# Shaping a minibinder against a Streptomyces RelE/ParE family toxin

The binder covers a largely hydrophobic face of a target helix, together with a neighbouring strand and a loop rich in charged residues. This surface belongs to a type II toxin-antitoxin system RelE/ParE family toxin from Streptomyces.

Target sequence: MTATAPGYTHVFSVEARAEYQGLSPQDRALVDMAVGLLEKDPYPDKGTAPEGPDARRAFINGDLSLRYGVHRHHLVIAEINGRADRDFLFGSDR

The starting design is a helical minibinder of 86 residues: MSREEVKAELEDIIEEAFAGPLAIFASLIKRYRKRGDEEGIKEAIKSFRKQFRKAVKLFLKQYGLEVSEEDLEEIIDESIEKAANQ

Folding the sequences together gives this model.
Amino acid sequence: MTATAPGYTHVFSVEARAEYQGLSPQDRALVDMAVGLLEKDPYPDKGTAPEGPDARRAFINGDLSLRYGVHRHHLVIAEINGRADRDFLFGSDR
Amino acid sequence: MSREEVKAELEDIIEEAFAGPLAIFASLIKRYRKRGDEEGIKEAIKSFRKQFRKAVKLFLKQYGLEVSEEDLEEIIDESIEKAANQ
Repeated sequence: MTATAPGYTHVFSVEARAEYQGLSPQDRALVDMAVGLLEKDPYPDKGTAPEGPDARRAFINGDLSLRYGVHRHHLVIAEINGRADRDFLFGSDR
Repeated sequence: MSREEVKAELEDIIEEAFAGPLAIFASLIKRYRKRGDEEGIKEAIKSFRKQFRKAVKLFLKQYGLEVSEEDLEEIIDESIEKAANQ
């Protein structure tokens, strides 16, 4: 059996870069964790799903997700969706 | 509520907040285990634990949640063990 291919290098699209920069520190940390893992294996059995023929979605938490794809040896992060607007996930607002 | 009940509830909150990365991590470990790559497993756990601990501390600080260092390490280790043994 051949060795697993070398890891991928991620690249943010212009839109994804802007979205990333607007995230809270916690949400950026979540995205960083997911991206780092996807660089090792872009096609995990759990936590991601196909989204059309050339893209996939990684589910980060309740509403936060990434749209990404592989091009050559790059993991292209195309969109970061869901939680960029407001972070009310698990805080108790009474 | 007892300290154990508070810790268990916090554990649930953290696992839900980090569900995505934990699921992806579990898949990676399963793949390494299938191919017998024990060194890869050890390195992946060590690397993920470092990132996870840092991210959990940020999460707790952001939401004003306090936990002893001892309980924090237990929560982190339990979460990783659960994910790695899926």

All structures and binding outcomes described here are computational predictions, and none has been measured. Each mutant is made from, and compared with, the best design so far, called the reference.

## 1. P21->L + Q62->N

Of the two, the reference and the P21->L + Q62->N mutant, neither is predicted to be the better binder. Leucine keeps the proline's contacts with target M33 and I60 and adds L30 and A34, but binder F18 loses target M33. At binder position 62, only marginal contacts disappear. These changes may offset one another, and the starting design remains the reference.

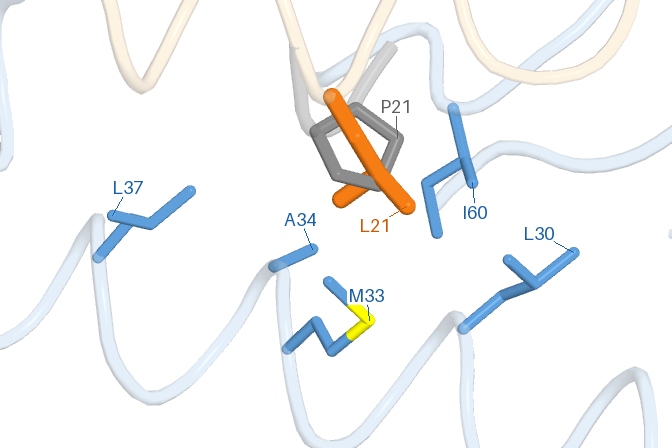
P21->L beside target L30, M33, A34 and I60, with the old side chain gray, the new one orange and target residues blue. In every panel, a dashed line is a polar contact in that particular model; the text follows the consensus of the predictions, so the two can differ.

## 2. A23->W + L28->Y

For A23->W + L28->Y, the predicted outcome is a large loss of affinity. Tryptophan rests against target K46, as alanine does. Tyrosine trades the leucine's contact with target K40 for packing and backbone hydrogen bonds at L37 and D41. The added bulk may be hard to accommodate, though neither mutation can be blamed individually.

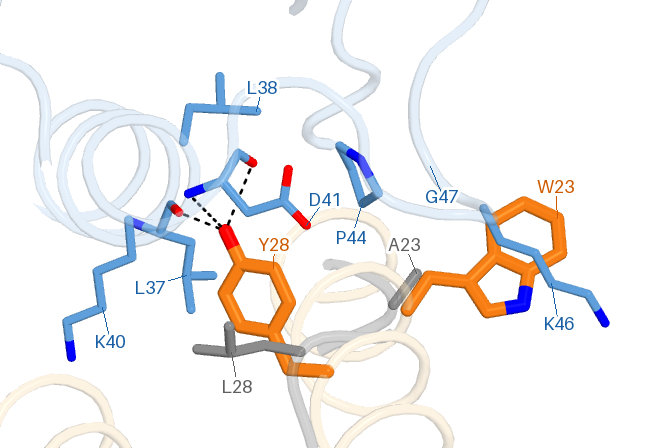
A23->W + L28->Y with target L37, K40, D41 and K46.

## 3. F25->I + L28->F

As for F25->I + L28->F, the binder is expected to bind much worse. Binder F25 lies against target L37, which the smaller isoleucine hardly reaches. Position 28 moves from target K40 to L37, D41 and P44. Poorer packing at 25, an awkward ring at 28, or both could account for the loss.

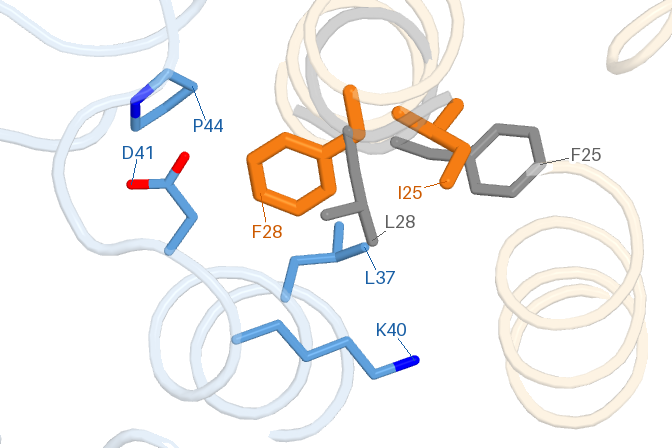
F25->I + L28->F with target L37, K40, D41 and P44.

## 4. I24->E

With I24->E, predicted binding is essentially unchanged relative to the reference. Isoleucine touches target L37, P44 and G47, whereas glutamate lies along A34, L37 and L38 and hydrogen bonds to the L38 backbone. That bond, with new contacts from binder S27 and R31, may repay the cost of placing a charge among nonpolar groups. The mutation is not kept.

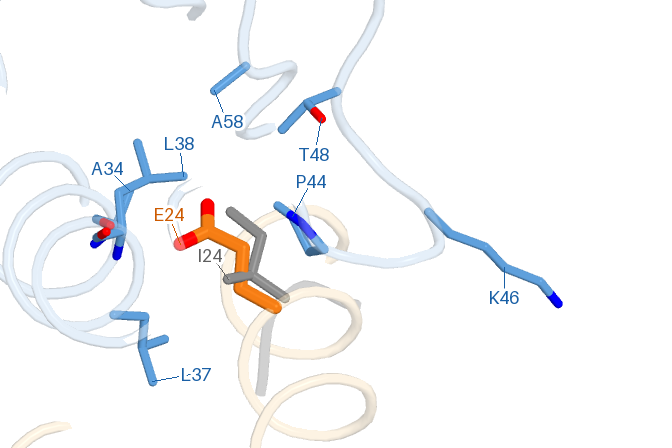
I24->E with target A34, L37, L38 and P44.

## 5. P21->F

Between the reference and the P21->F mutant, the reference is by far the better predicted binder. The ring reaches target L30 and A34 as well as M33 and I60, just as leucine does in mutant 1. Here, however, the backbone hydrogen bond between binder G20 and target I60 is lost, suggesting that the larger ring pries the chains apart.

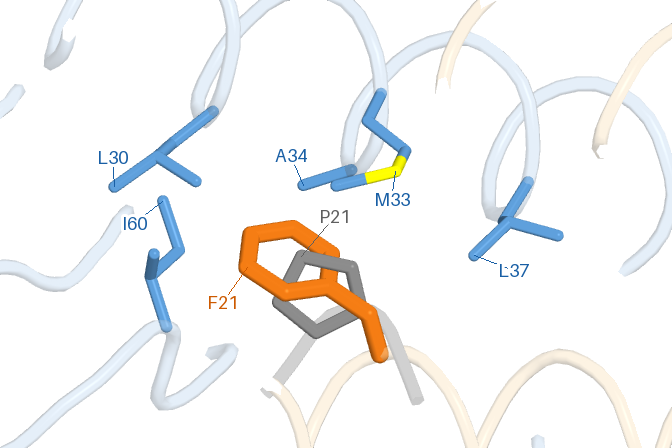
P21->F with target L30, M33, A34 and I60.

## 6. F25->M

The predicted outcome of F25->M is a loss of affinity. Both side chains contact target L37, so the contacts alone do not explain the difference. A broad, rigid ring may cover that leucine better than a flexible methionine can.

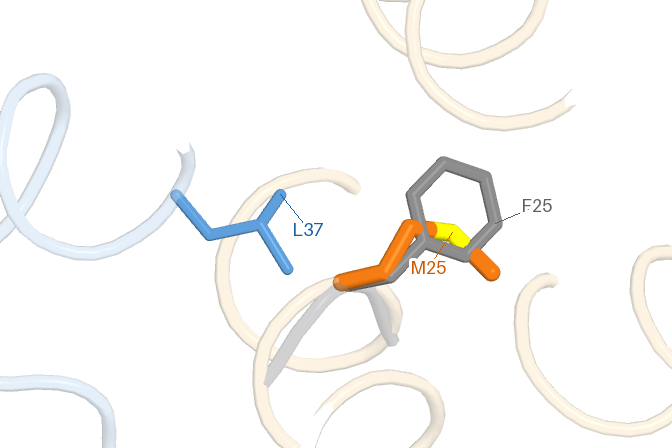
F25->M beside target L37.

## 7. G20->N

With G20->N, the modelled binder ends up binding better. Glycine makes a backbone hydrogen bond to target I60, while asparagine bonds to the backbone of target F59 and packs against both residues. The binder also shifts, bringing its A55 against target A29. A side chain here plausibly improves the fit to the strand, and this mutant becomes the reference.

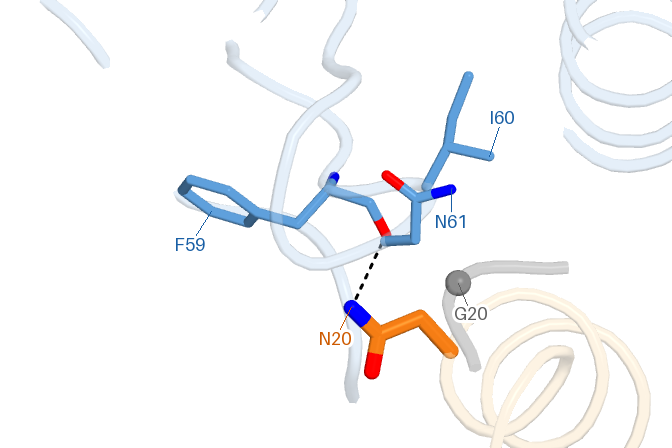
G20->N with target F59, I60 and N61.

## 8. E43->L + F48->D

With E43->L + F48->D, computed binding is greatly weakened relative to the new reference. Binder position 43 gives up only a glancing contact. Binder F48 covers target M33 and L37, whereas aspartate touches G36 and L37 and forms a salt bridge with K40. An ion pair is probably poor compensation for aromatic packing, although the two mutations are not tested separately.

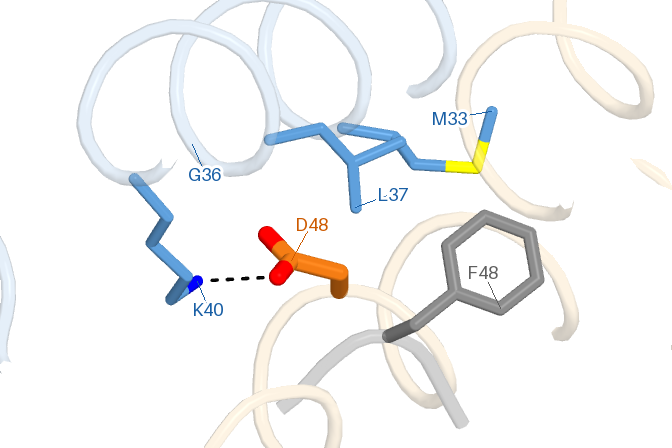
F48->D with target M33, G36, L37 and K40.

## 9. N20->M

Of the reference and the N20->M mutant, the reference is predicted to bind far better. Methionine still touches target F59 and I60 and extends to G47, but loses the hydrogen bond to the target F59 backbone. Its long, flexible chain may fit poorly beside the strand despite the extra contact.

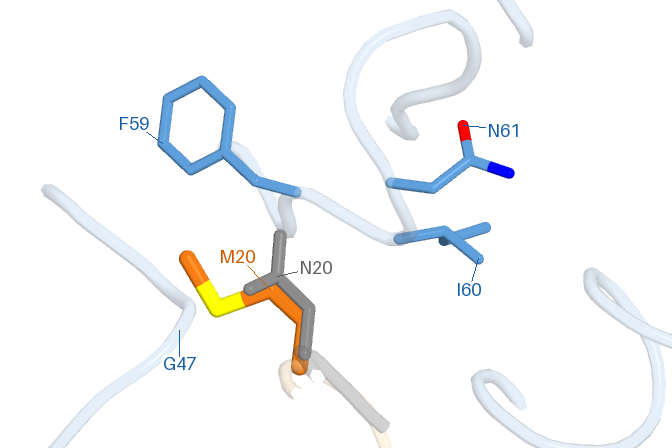
N20->M with target G47, F59, I60 and N61.

## 10. N20->I

For N20->I, the prediction is no appreciable change in affinity. Isoleucine also lacks the hydrogen bond, yet it packs against target F59 and I60 without extending to G47. Taken together, the variants suggest that a compact side chain matters more here than the bond itself. The reference keeps N20.

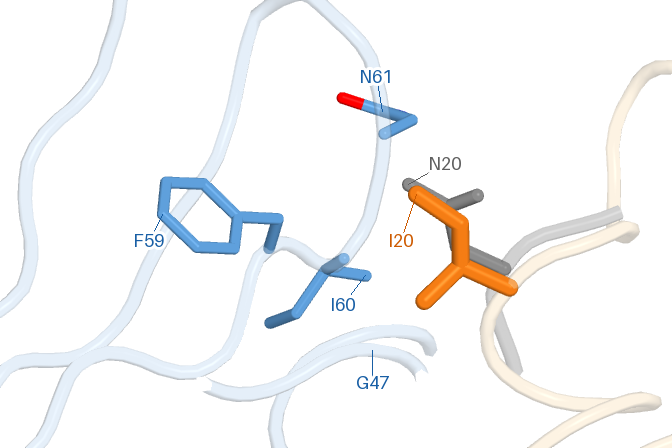
N20->I with target G47, F59, I60 and N61.

## 11. P21->W + Y32->N

As for P21->W + Y32->N, the binder is predicted to bind much worse. In the reference, P21 sits against target M33 and I60, while binder Y32 only grazes target K40. The mutant cannot be placed reliably, so its contacts are unknown. Crowding by tryptophan would agree with P21->F, but remains a conjecture.

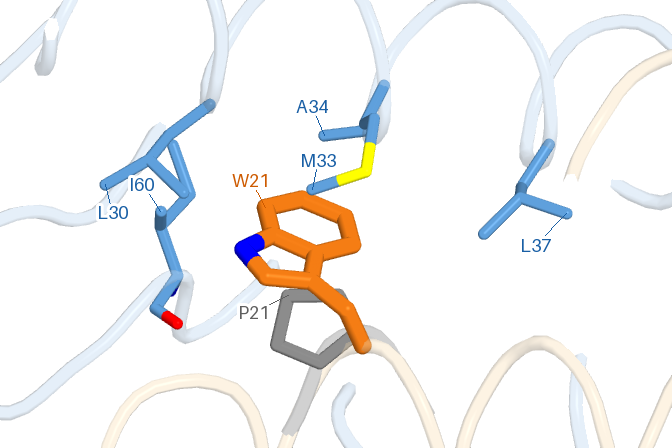
P21->W with target L30, M33, A34 and I60.

## 12. S27->K + Q51->F

With S27->K + Q51->F, predicted binding falls far below that of the reference. Binder S27 and Q51 hydrogen bond to the target backbone at D45 and D32 and touch P44 and M33, respectively. Larger replacements may disrupt these bonds, but the mutant complex is too uncertain to show what happens.

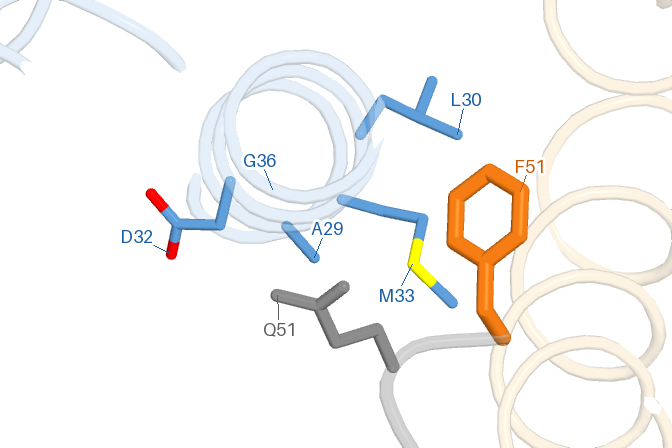
Q51->F with target A29, D32, M33 and G36.

## 13. E78->R

Neither the reference nor the E78->R mutant stands out as the better predicted binder. Position 78 lies on the binder's third helix, where neither side chain makes lasting contact with the target. This probably explains why reversing the charge matters so little.

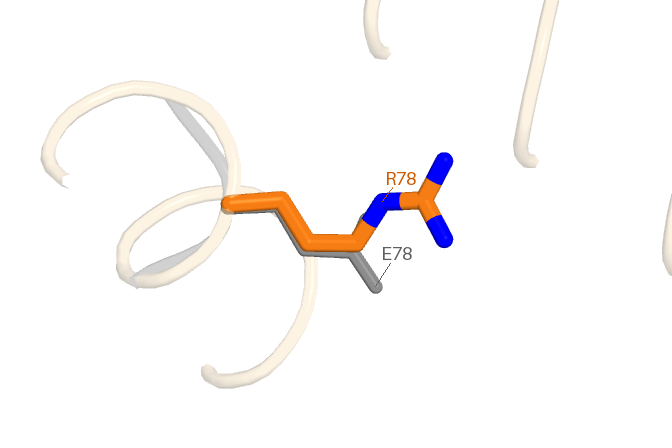
E78->R, with no target residue close enough to draw.

## 14. I24->M + K30->R

For I24->M + K30->R, the predicted outcome is a gain of affinity. Methionine keeps the isoleucine's contacts with target L37 and P44 and exchanges G47 for the hydrophobic L38. Binder K30 has no stable partner, but arginine forms a salt bridge with target D45, against which binder S27 now also packs. Either mutation or both could be responsible, and both pass into the new reference.

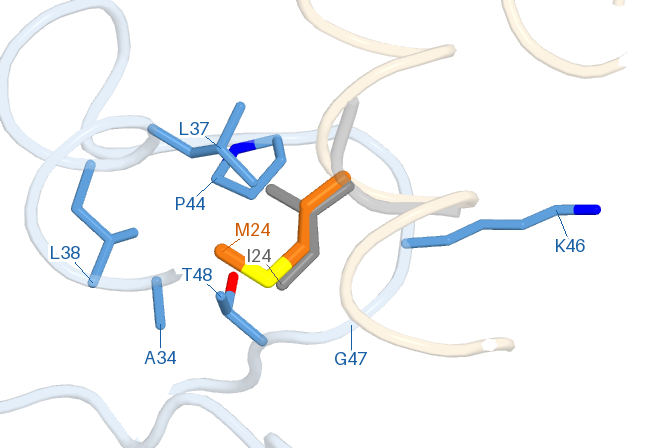
I24->M with target L37, L38, P44 and G47.

## 15. V6->R

With V6->R, the binder is expected to bind about as well as before. Neither residue at this first-helix position engages the target. Binder L58 loses its contact with target P25, apparently at little cost, and the reference stands.

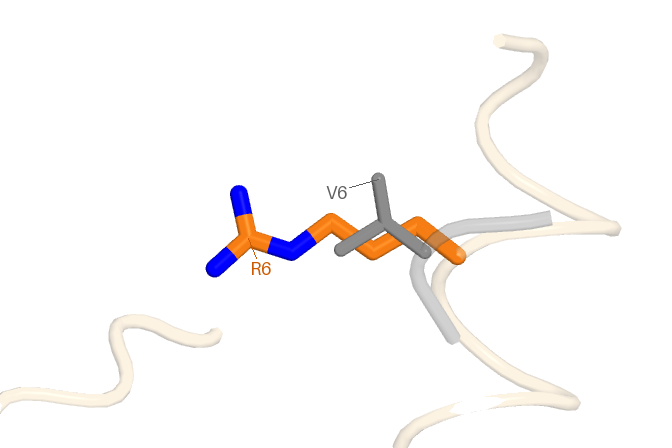
V6->R, with no target residue near enough to show.

## 16. L28->V + E39->D

After L28->V + E39->D, computed binding is about level with the reference. Valine preserves the leucine's contact with target K40, and binder S27 gains a hydrogen bond to target D41. Binder position 39 stays off the interface. A smaller aliphatic residue thus seems adequate at 28, though neither mutation is kept.

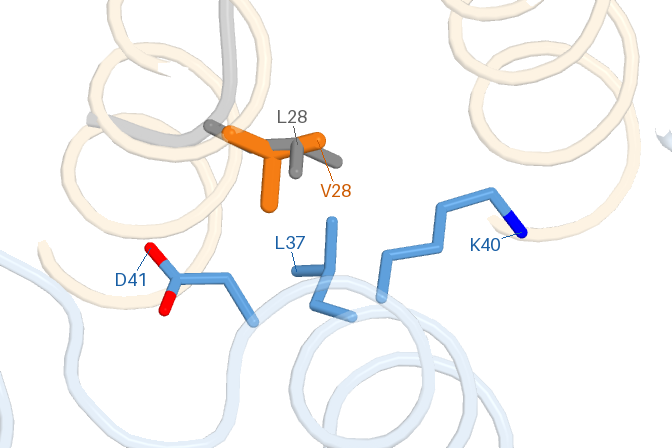
L28->V with target L37, K40 and D41.

## 17. E16->K

Between the reference and the E16->K mutant, the prediction favors neither. Although position 16 lies near the binding stretch of the first helix, neither glutamate nor lysine finds a steady partner on the target, which is consistent with the neutral result.

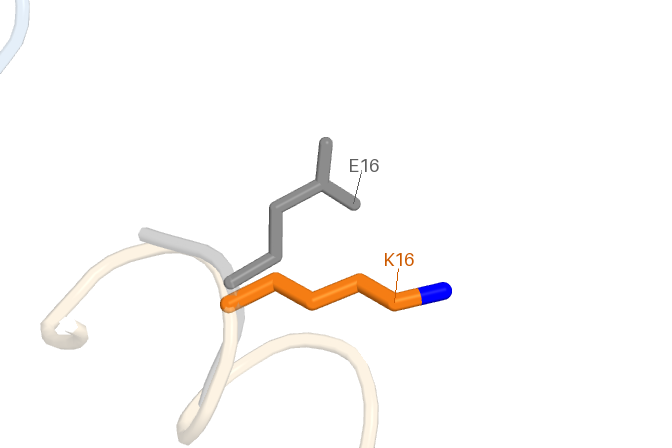
E16->K, with no target residue within drawing range.

## 18. Y32->R + A55->L

The predicted outcome of Y32->R + A55->L is a large loss of affinity. Arginine, like tyrosine, merely brushes target K40. Alanine touches target M33, and leucine adds A29 and L30. Meanwhile, binder F18 and F52 lose target M33, and binder Q51 loses its bond to the target D32 backbone. Leucine may be displacing its neighbours, although a contribution from Y32->R cannot be excluded.

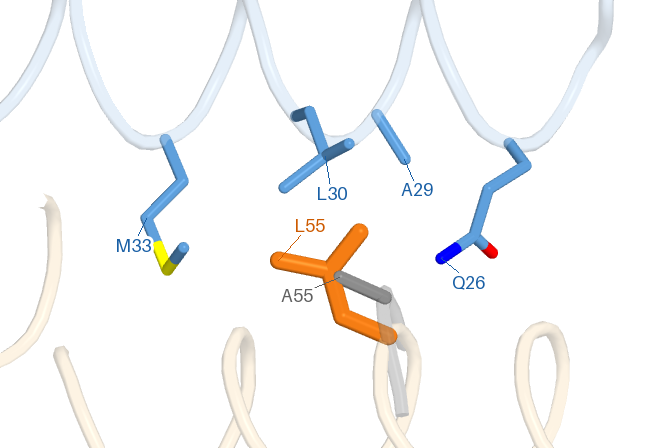
A55->L with target Q26, A29, L30 and M33.

## What this target wants from a binder

The best design carries G20->N + I24->M + K30->R. It is predicted to bind far better than the starting design, and its interface is modelled with confidence.

Final sequence: MSREEVKAELEDIIEEAFANPLAMFASLIRRYRKRGDEEGIKEAIKSFRKQFRKAVKLFLKQYGLEVSEEDLEEIIDESIEKAANQ

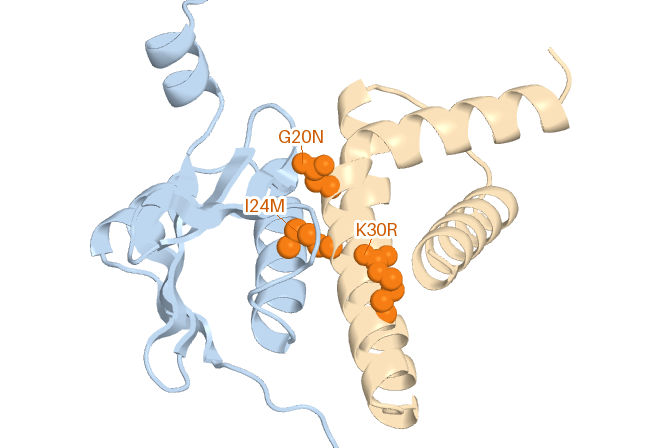
The final complex, with the target pale blue, the binder pale orange and the side chains that differ from the start as orange spheres.

The predictions favor close hydrophobic packing over the target helix. Binder F18, P21, F48, F52 and A55 surround target M33, while binder M24, F25 and F48 cover target L37. Phenylalanine is the preferred residue among those tried at 25 and probably at 48. Position 24 is more permissive and tolerates even glutamate.

Around this core, they favor a compact asparagine or isoleucine at binder position 20, against target F59. Binder R30 and R31 supply positive charge to the target's D41 and D45 loop, and the polar side chains at binder positions 27 and 51 bond to the target backbone.

The predictions argue against methionine at binder positions 20 and 25 and aromatic rings at 21. On the less direct evidence of paired mutations, they also discourage rings at 28, aspartate at 48 and extra bulk at 23, 27, 51 or 55. Charge changes away from the interface, at binder positions 6, 16 and 78, bring no predicted benefit.